Designing a nanobody against an Amycolatopsis STAS domain

The site on this target, a STAS domain-containing protein from Amycolatopsis, poses a problem of mixed chemistry. Valines, alanines and glycines offer nonpolar surface, while nearby arginines bring positive charge at the ends of long hydrocarbon stems. A binder must accommodate both. The structures and binding outcomes described here are all computed predictions, not measurements.

Target sequence: MSSREAAVQDTSIPTGPGLRIADLTGTSGIRVVGVIDPSTRSIWEQRLDVLVGAGGGTIDLSRLAFADVRGVSALVDAAHRVRPPRSLTVRHAPESVRKVLRLFWAEEYMNLLNEGMRPR

Starting nanobody: EVQLVESGGGLVQPGRSLTLSCAASGFAVSGALMTWYRQAPGKQRELVAFIVGGSIGYADSVKGRFTISRDNAKNSIYLQMNSLRPEDTALYYCAAIDMSVDDDDDDELYWGQGTQVTVSS

Numbering is sequential along each chain and follows no antibody scheme. Residues belong to the nanobody unless marked as the target's. Each design is compared with the template, the best design so far, beginning with the starting nanobody. In that first template, Leu33 of CDR1 and Phe50 and Val52 of CDR2 rest on target loops, while CDR3 meets target Arg20, Arg31, Val33 and Arg63.

1. With serine 30 to phenylalanine in CDR1 and methionine 99 to isoleucine in CDR3, predicted affinity goes down. The nanobody shifts, and position 30 trades target Ile13 for target Thr15. Met99 lies across target Gly18, Leu19, Arg20, Val33 and Gly34. Ile99 keeps the backbone hydrogen bond to target Arg20 but covers only target Gly18 and Val33, perhaps because a branched chain lacks methionine's reach.

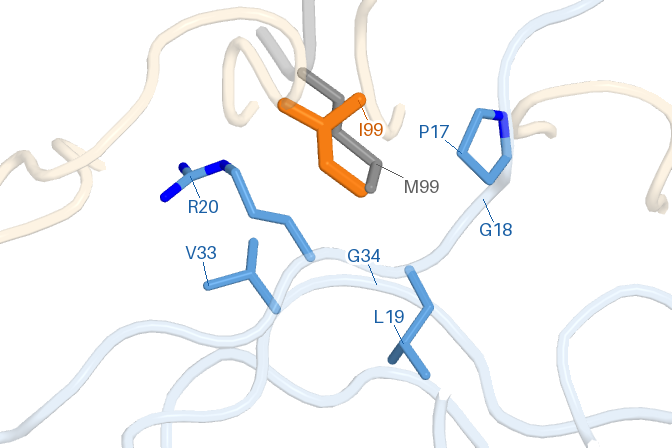
Methionine 99 to isoleucine, with the old side chain gray, the new one orange, and target residues including Gly18, Arg20 and Val33 blue. Dashes in these pictures mark polar contacts in a single prediction; a bond that most other predictions lack is treated as absent in the text.

2. Checked in silico, phenylalanine 50 to arginine in CDR2 with leucine 109 to aspartate in CDR3 looks like a major downgrade. In the template, Phe50 rests against target Val35 and Phe66, and Leu109 against target Arg63. The design cannot be placed reliably on the target. Both changes put charge where there was nonpolar contact, and either could be responsible.

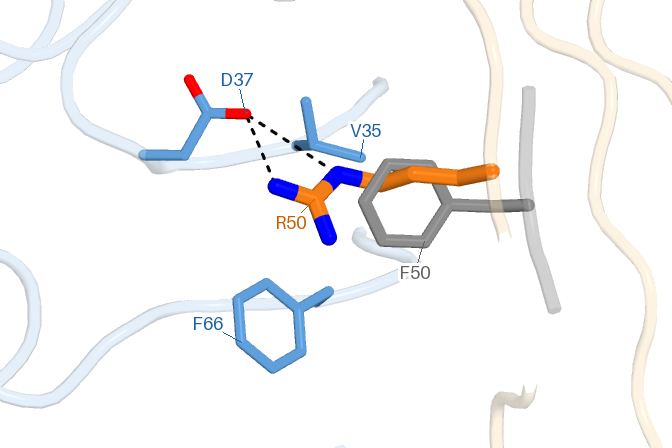
Phenylalanine 50 to arginine, beside target Val35, Asp37 and Phe66.

3. In silico, methionine 99 to leucine with aspartate 107 to glutamine, both in CDR3, should lower affinity sharply. Asp107 forms salt bridges with target Arg20 and Arg31, which neutral glutamine cannot preserve, and leucine is shorter than methionine. No dependable binding arrangement emerges to show which difference matters.

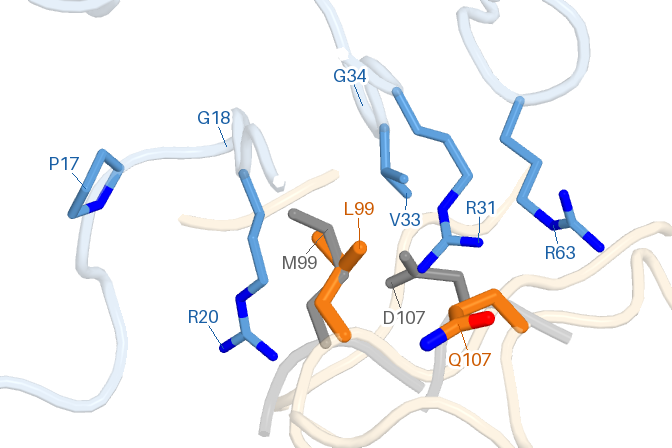
Methionine 99 to leucine and aspartate 107 to glutamine, with target Arg20, Arg31 and Val33.

4. Under leucine 33 to tyrosine and aspartate 107 to tyrosine, predicted binding is worse. Position 33 keeps target Ala65 but leaves target Gly34 for target Val33 and Arg63. Tyr107 lies against target Arg20, Ala22, Arg31 and Val33, giving up the salt bridges and a backbone hydrogen bond to target Arg63. The nanobody moves, possibly to make room for the rings.

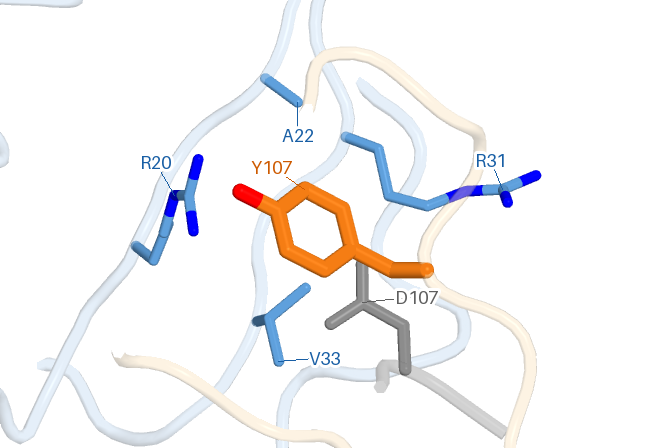
Aspartate 107 to tyrosine, with target Arg20, Ala22, Arg31 and Val33.

5. With valine 52 to aspartate and methionine 99 to aspartate, predicted affinity falls steeply. Val52 ordinarily covers target Gly18 and Val35, adjoining the surface under Met99. The design has no trustworthy placement, plausibly because carboxylates would have to shed water to occupy this largely nonpolar patch.

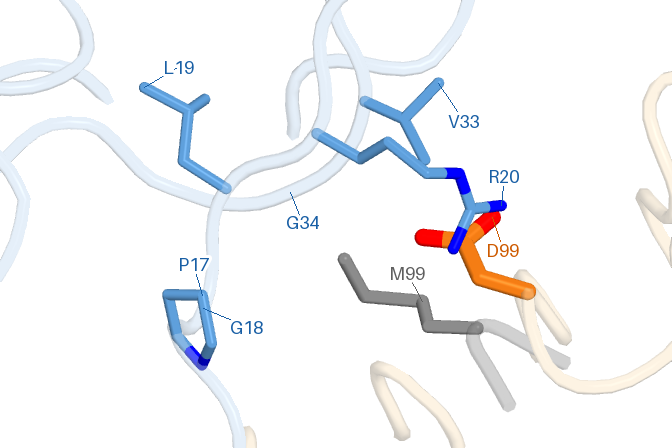
Methionine 99 to aspartate, overlaid on the template's pose, with target Gly18, Arg20 and Val33.

6. Evaluated computationally, methionine 99 to leucine with aspartate 102 to arginine in CDR3 looks like a downgrade. Like isoleucine, Leu99 loses packing against target Leu19, Arg20 and Gly34. Asp102 has no stable partner, and Arg102 only grazes target Arg20. The nanobody shifts and gains contacts, including a salt bridge from Arg70 to target Asp10, but these apparently do not compensate.

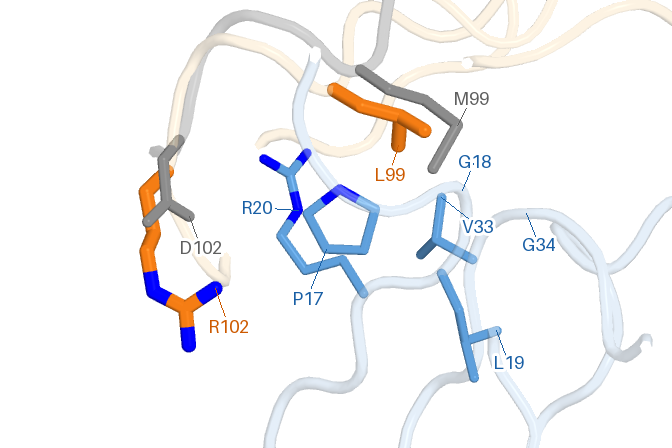
Methionine 99 to leucine and aspartate 102 to arginine, with target Gly18, Arg20 and Val33.

7. In silico, aspartate 105 to glutamate with aspartate 107 to valine, both in CDR3, should raise affinity. Asp105 has no lasting contact, whereas the longer Glu105 hydrogen bonds to target Thr25 and makes a backbone hydrogen bond to target Arg31. Val107 forfeits the salt bridges but sits against target Val33 and Arg63, keeping the backbone bond to the latter. As the nanobody resettles, Val101 gains a backbone bond to target Arg20 and Asp104 meets target Ala22. The salt bridges thus appear dispensable in this combination, and both changes enter the template.

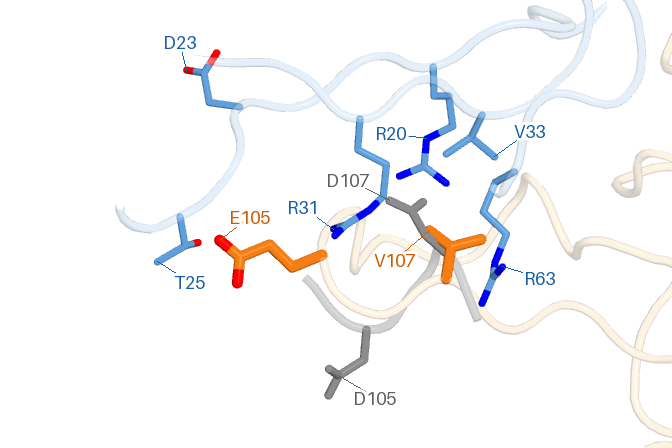
Aspartate 105 to glutamate and aspartate 107 to valine, with target Thr25, Arg31, Val33 and Arg63.

8. Under methionine 99 to histidine and valine 107 to tyrosine, modelled binding is far worse. Both original side chains touch target Val33, and their replacements yield no reliable complex. Rigid, partly polar rings may fit poorly where a flexible chain and a compact one share that surface.

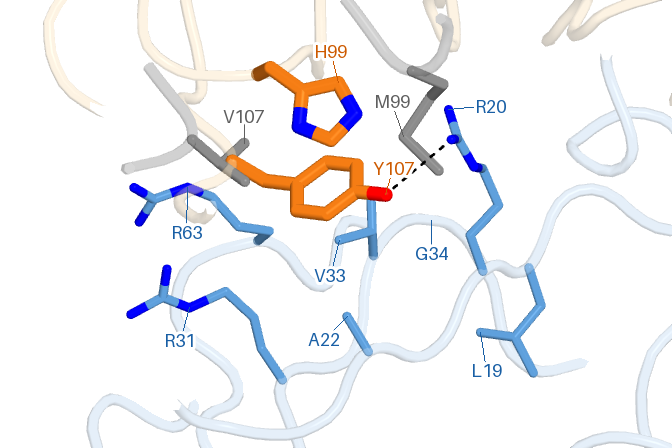
Methionine 99 to histidine and valine 107 to tyrosine, with target Arg20, Val33 and Arg63.

9. With aspartate 104 to leucine in CDR3, predicted affinity goes up. Aspartate touches only target Ala22, but leucine spreads over target Arg20, Ile21, Ala22 and Val33 and makes a backbone hydrogen bond to target Arg31. Glu105 exchanges its own bond to that arginine for one to the backbone of target Thr25, while Ile97 and Val107 leave target Val33. Nonpolar coverage of the strands probably explains the gain from this single change, which joins the template.

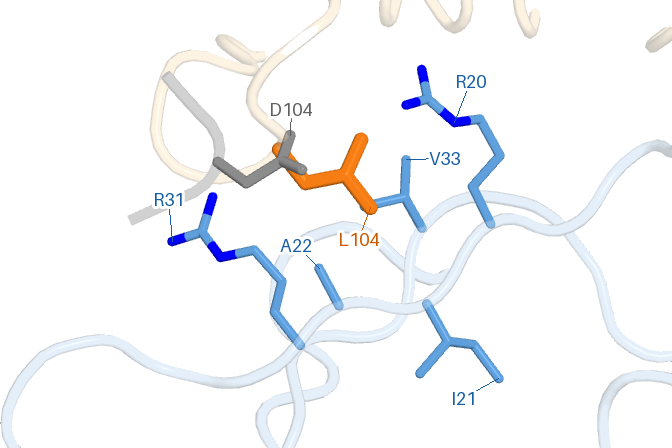
Aspartate 104 to leucine, with target Arg20, Ile21, Ala22 and Val33.

10. Checked in silico, serine 55 to tyrosine in CDR2 with valine 107 to glutamate looks like a severe downgrade. Ser55 hydrogen bonds to target Asp37 and Ser39, and Val107 lies against target Arg63. The design finds no convincing position. Tyrosine probably cannot put its hydroxyl where serine does, and glutamate may pack less neatly than valine despite the positive charge nearby.

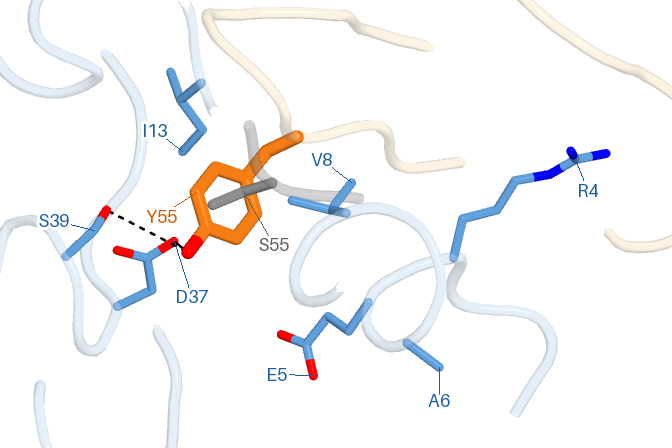
Serine 55 to tyrosine, with target Ala6, Ile13, Asp37 and Ser39.

11. In silico, leucine 33 to aspartate should lower affinity greatly. In the current template, Leu33 covers target Gly34, Val35 and Ala65, none of which offers a countercharge. This change alone leaves the complex uncertain, suggesting that the patch needs a nonpolar partner.

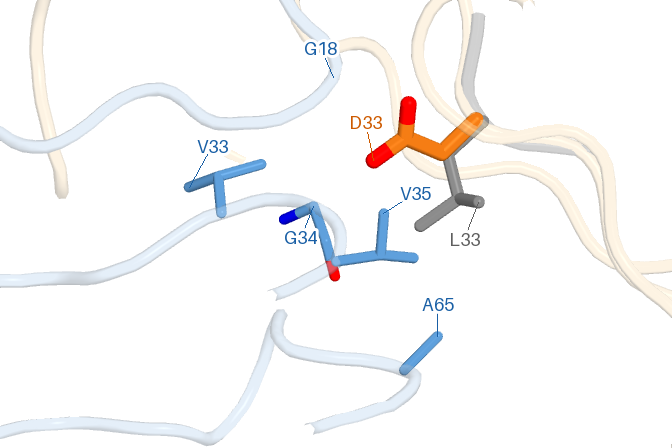
Leucine 33 to aspartate, overlaid on the template's pose, with target Gly34, Val35 and Ala65.

12. Under leucine 33 to phenylalanine, predicted binding is far worse. The side chain facing target Gly34, Val35 and Ala65 stays nonpolar, yet no credible placement results, so shape probably matters too. Tyrosine here in design 4 does retain a defined, shifted interface, but in a different background and still with a predicted loss.

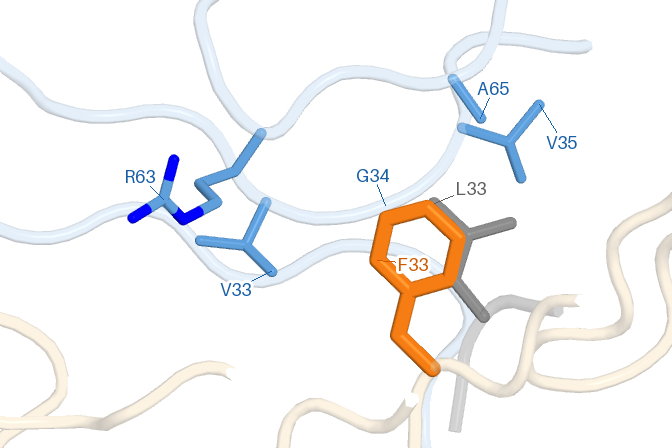
Leucine 33 to phenylalanine, with target Gly34, Val35, Arg63 and Ala65.

13. With methionine 99 to leucine and glutamate 105 to tyrosine, computed affinity drops. Leu99 again covers only target Gly18 and Val33. Tyr105 leans on target Leu24 and Thr25 without glutamate's hydrogen bonds. Ile97 and Val107 regain target Val33, but Leu104 loses it, along with its backbone bond to target Arg31. Either change could account for the decline.

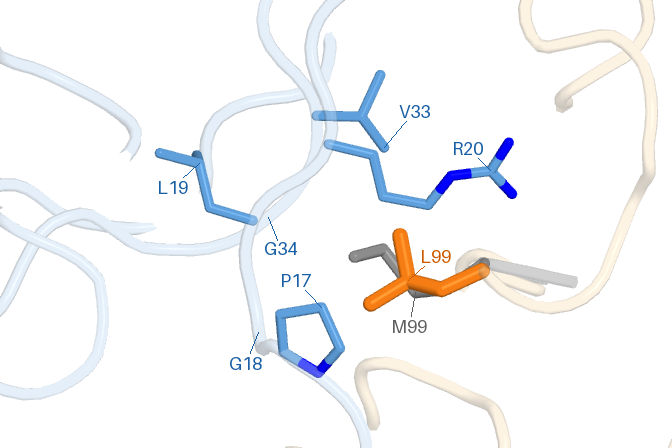
Methionine 99 to leucine, with target Gly18, Leu19, Arg20 and Val33.

14. Assessed computationally, leucine 104 to aspartate with glutamate 105 to aspartate looks like a step down. Both changes restore starting residues. Packing at position 104 shrinks to target Ala22, although the backbone bond to target Arg31 survives, and Asp105 loses hold of target Thr25. The result agrees with the advantage of leucine in design 9.

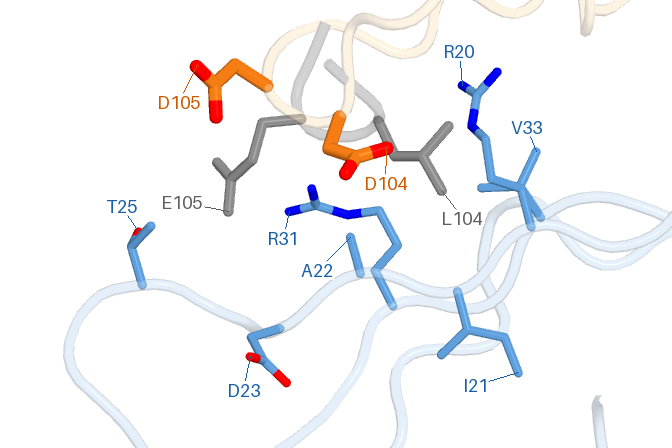
Leucine 104 to aspartate and glutamate 105 to aspartate, with target Ala22, Thr25 and Arg31.

15. In silico, leucine 104 to isoleucine with glutamate 105 to aspartate should lower affinity. Ile104 covers the same residues as leucine but lacks the backbone bond to target Arg31. Asp105 still hydrogen bonds to target Thr25, yet no longer reaches its backbone or packs against it. Even with charge and polarity conserved, branching or length seems to matter.

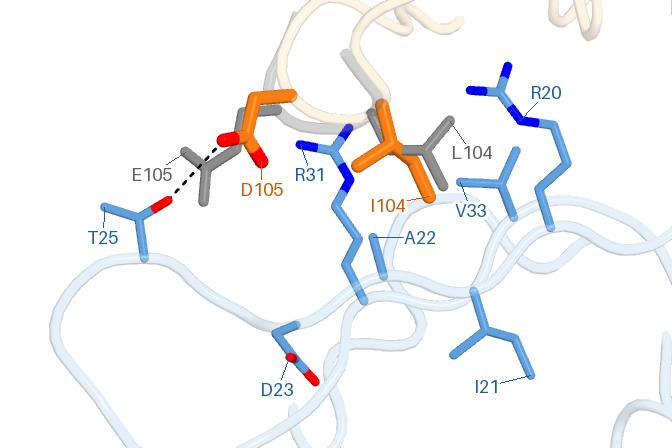
Leucine 104 to isoleucine and glutamate 105 to aspartate, with target Ala22, Thr25 and Arg31.

16. Under phenylalanine 50 to arginine and glutamate 105 to leucine, binding is expected to be worse. Arg50 still lies against target Val35 and Phe66, presumably at some cost for its charge. Leu105 touches target Leu24, Thr25 and Arg31 and makes a backbone bond to the last, but the hydrogen bonds to the threonine disappear. The nanobody shifts, and Ser55 loses its bond to target Ser39.

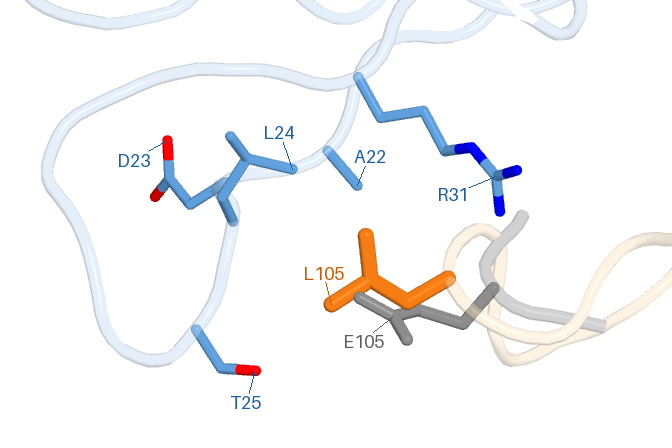
Glutamate 105 to leucine, with target Leu24, Thr25 and Arg31.

17. With threonine 35 to isoleucine in CDR1 and isoleucine 97 to aspartate in CDR3, predicted affinity falls sharply. Thr35 only brushes target Ala65, and Ile35 has no stable partner. Where Ile97 rests against target Arg63, Asp97 forms a salt bridge with it and touches target Val33. Elsewhere, gains accompany losses, including Leu33 from target Gly34 and Met99 from target Gly18. The contacts do not readily explain so large a decline.

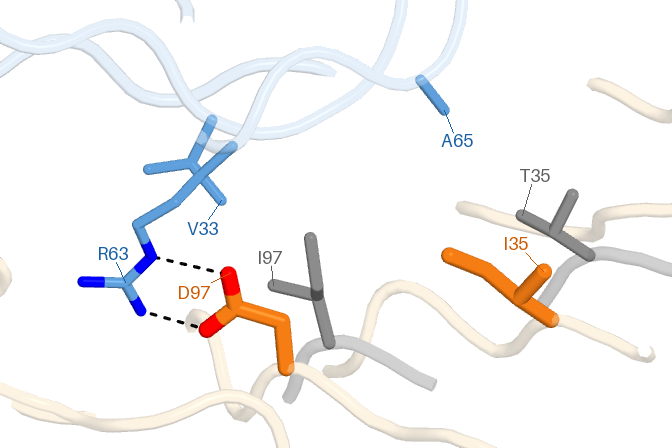
Threonine 35 to isoleucine and isoleucine 97 to aspartate, with target Val33, Arg63 and Ala65.

18. Checked in silico, isoleucine 56 to glutamate in CDR2 with aspartate 106 to asparagine in CDR3 looks like an upgrade. Ile56 merely skims target Ser3 and Arg4. Glu56 lies against target Arg4 and Ala6, forming a salt bridge and a backbone-to-backbone hydrogen bond with the arginine. Position 106, unengaged in the template, now just reaches target Arg31. Ser30 gains a backbone bond to target Gly16, while Leu104 loses its bond to target Arg31. Glu56 is the likelier contributor, but neither change is tested alone, and both are kept.

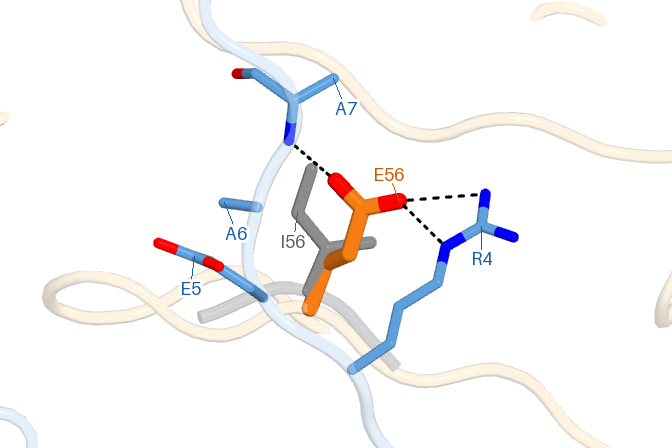
Isoleucine 56 to glutamate, with target Arg4, Glu5, Ala6 and Ala7.

Design 18 is the best overall and is predicted to bind far better than the starting nanobody, with a confidently modelled interface. It carries Glu56, Leu104, Glu105, Asn106 and Val107.

Final sequence: EVQLVESGGGLVQPGRSLTLSCAASGFAVSGALMTWYRQAPGKQRELVAFIVGGSEGYADSVKGRFTISRDNAKNSIYLQMNSLRPEDTALYYCAAIDMSVDDLENVELYWGQGTQVTVSS

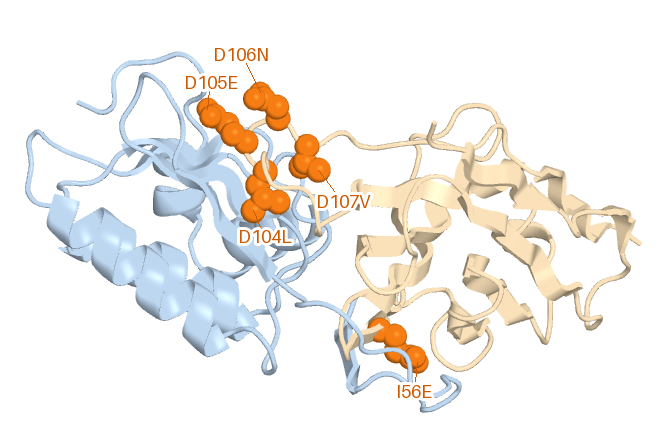
The final complex, with the target pale blue, the nanobody pale orange, and side chains that differ from the start as orange spheres.

The predictions favor a nonpolar center of closely fitted side chains: Leu33 against target Gly34 and Ala65, Phe50 and Val52 around target Val35, and the long, unbranched Met99 across target Leu19, Arg20 and Val33. They also favor Leu104 over target Arg20 and Ala22, and the aliphatic Ile97, Val107 and Leu109 around target Arg63. Around this center, the preferred polar residues have the reach to meet specific partners: Ser55 for target Asp37 and Ser39, Glu56 for target Arg4, and Glu105 for target Thr25.

The predictions disfavor charge in the nonpolar center, rings at positions 33, 55 and 107, and shorter substitutes for Met99 or Glu105. A nearby target arginine is not reason enough to place an acid. The evidence is most direct at positions 33 and 104, where changes are tested singly, while the other preferences are inferred from paired changes.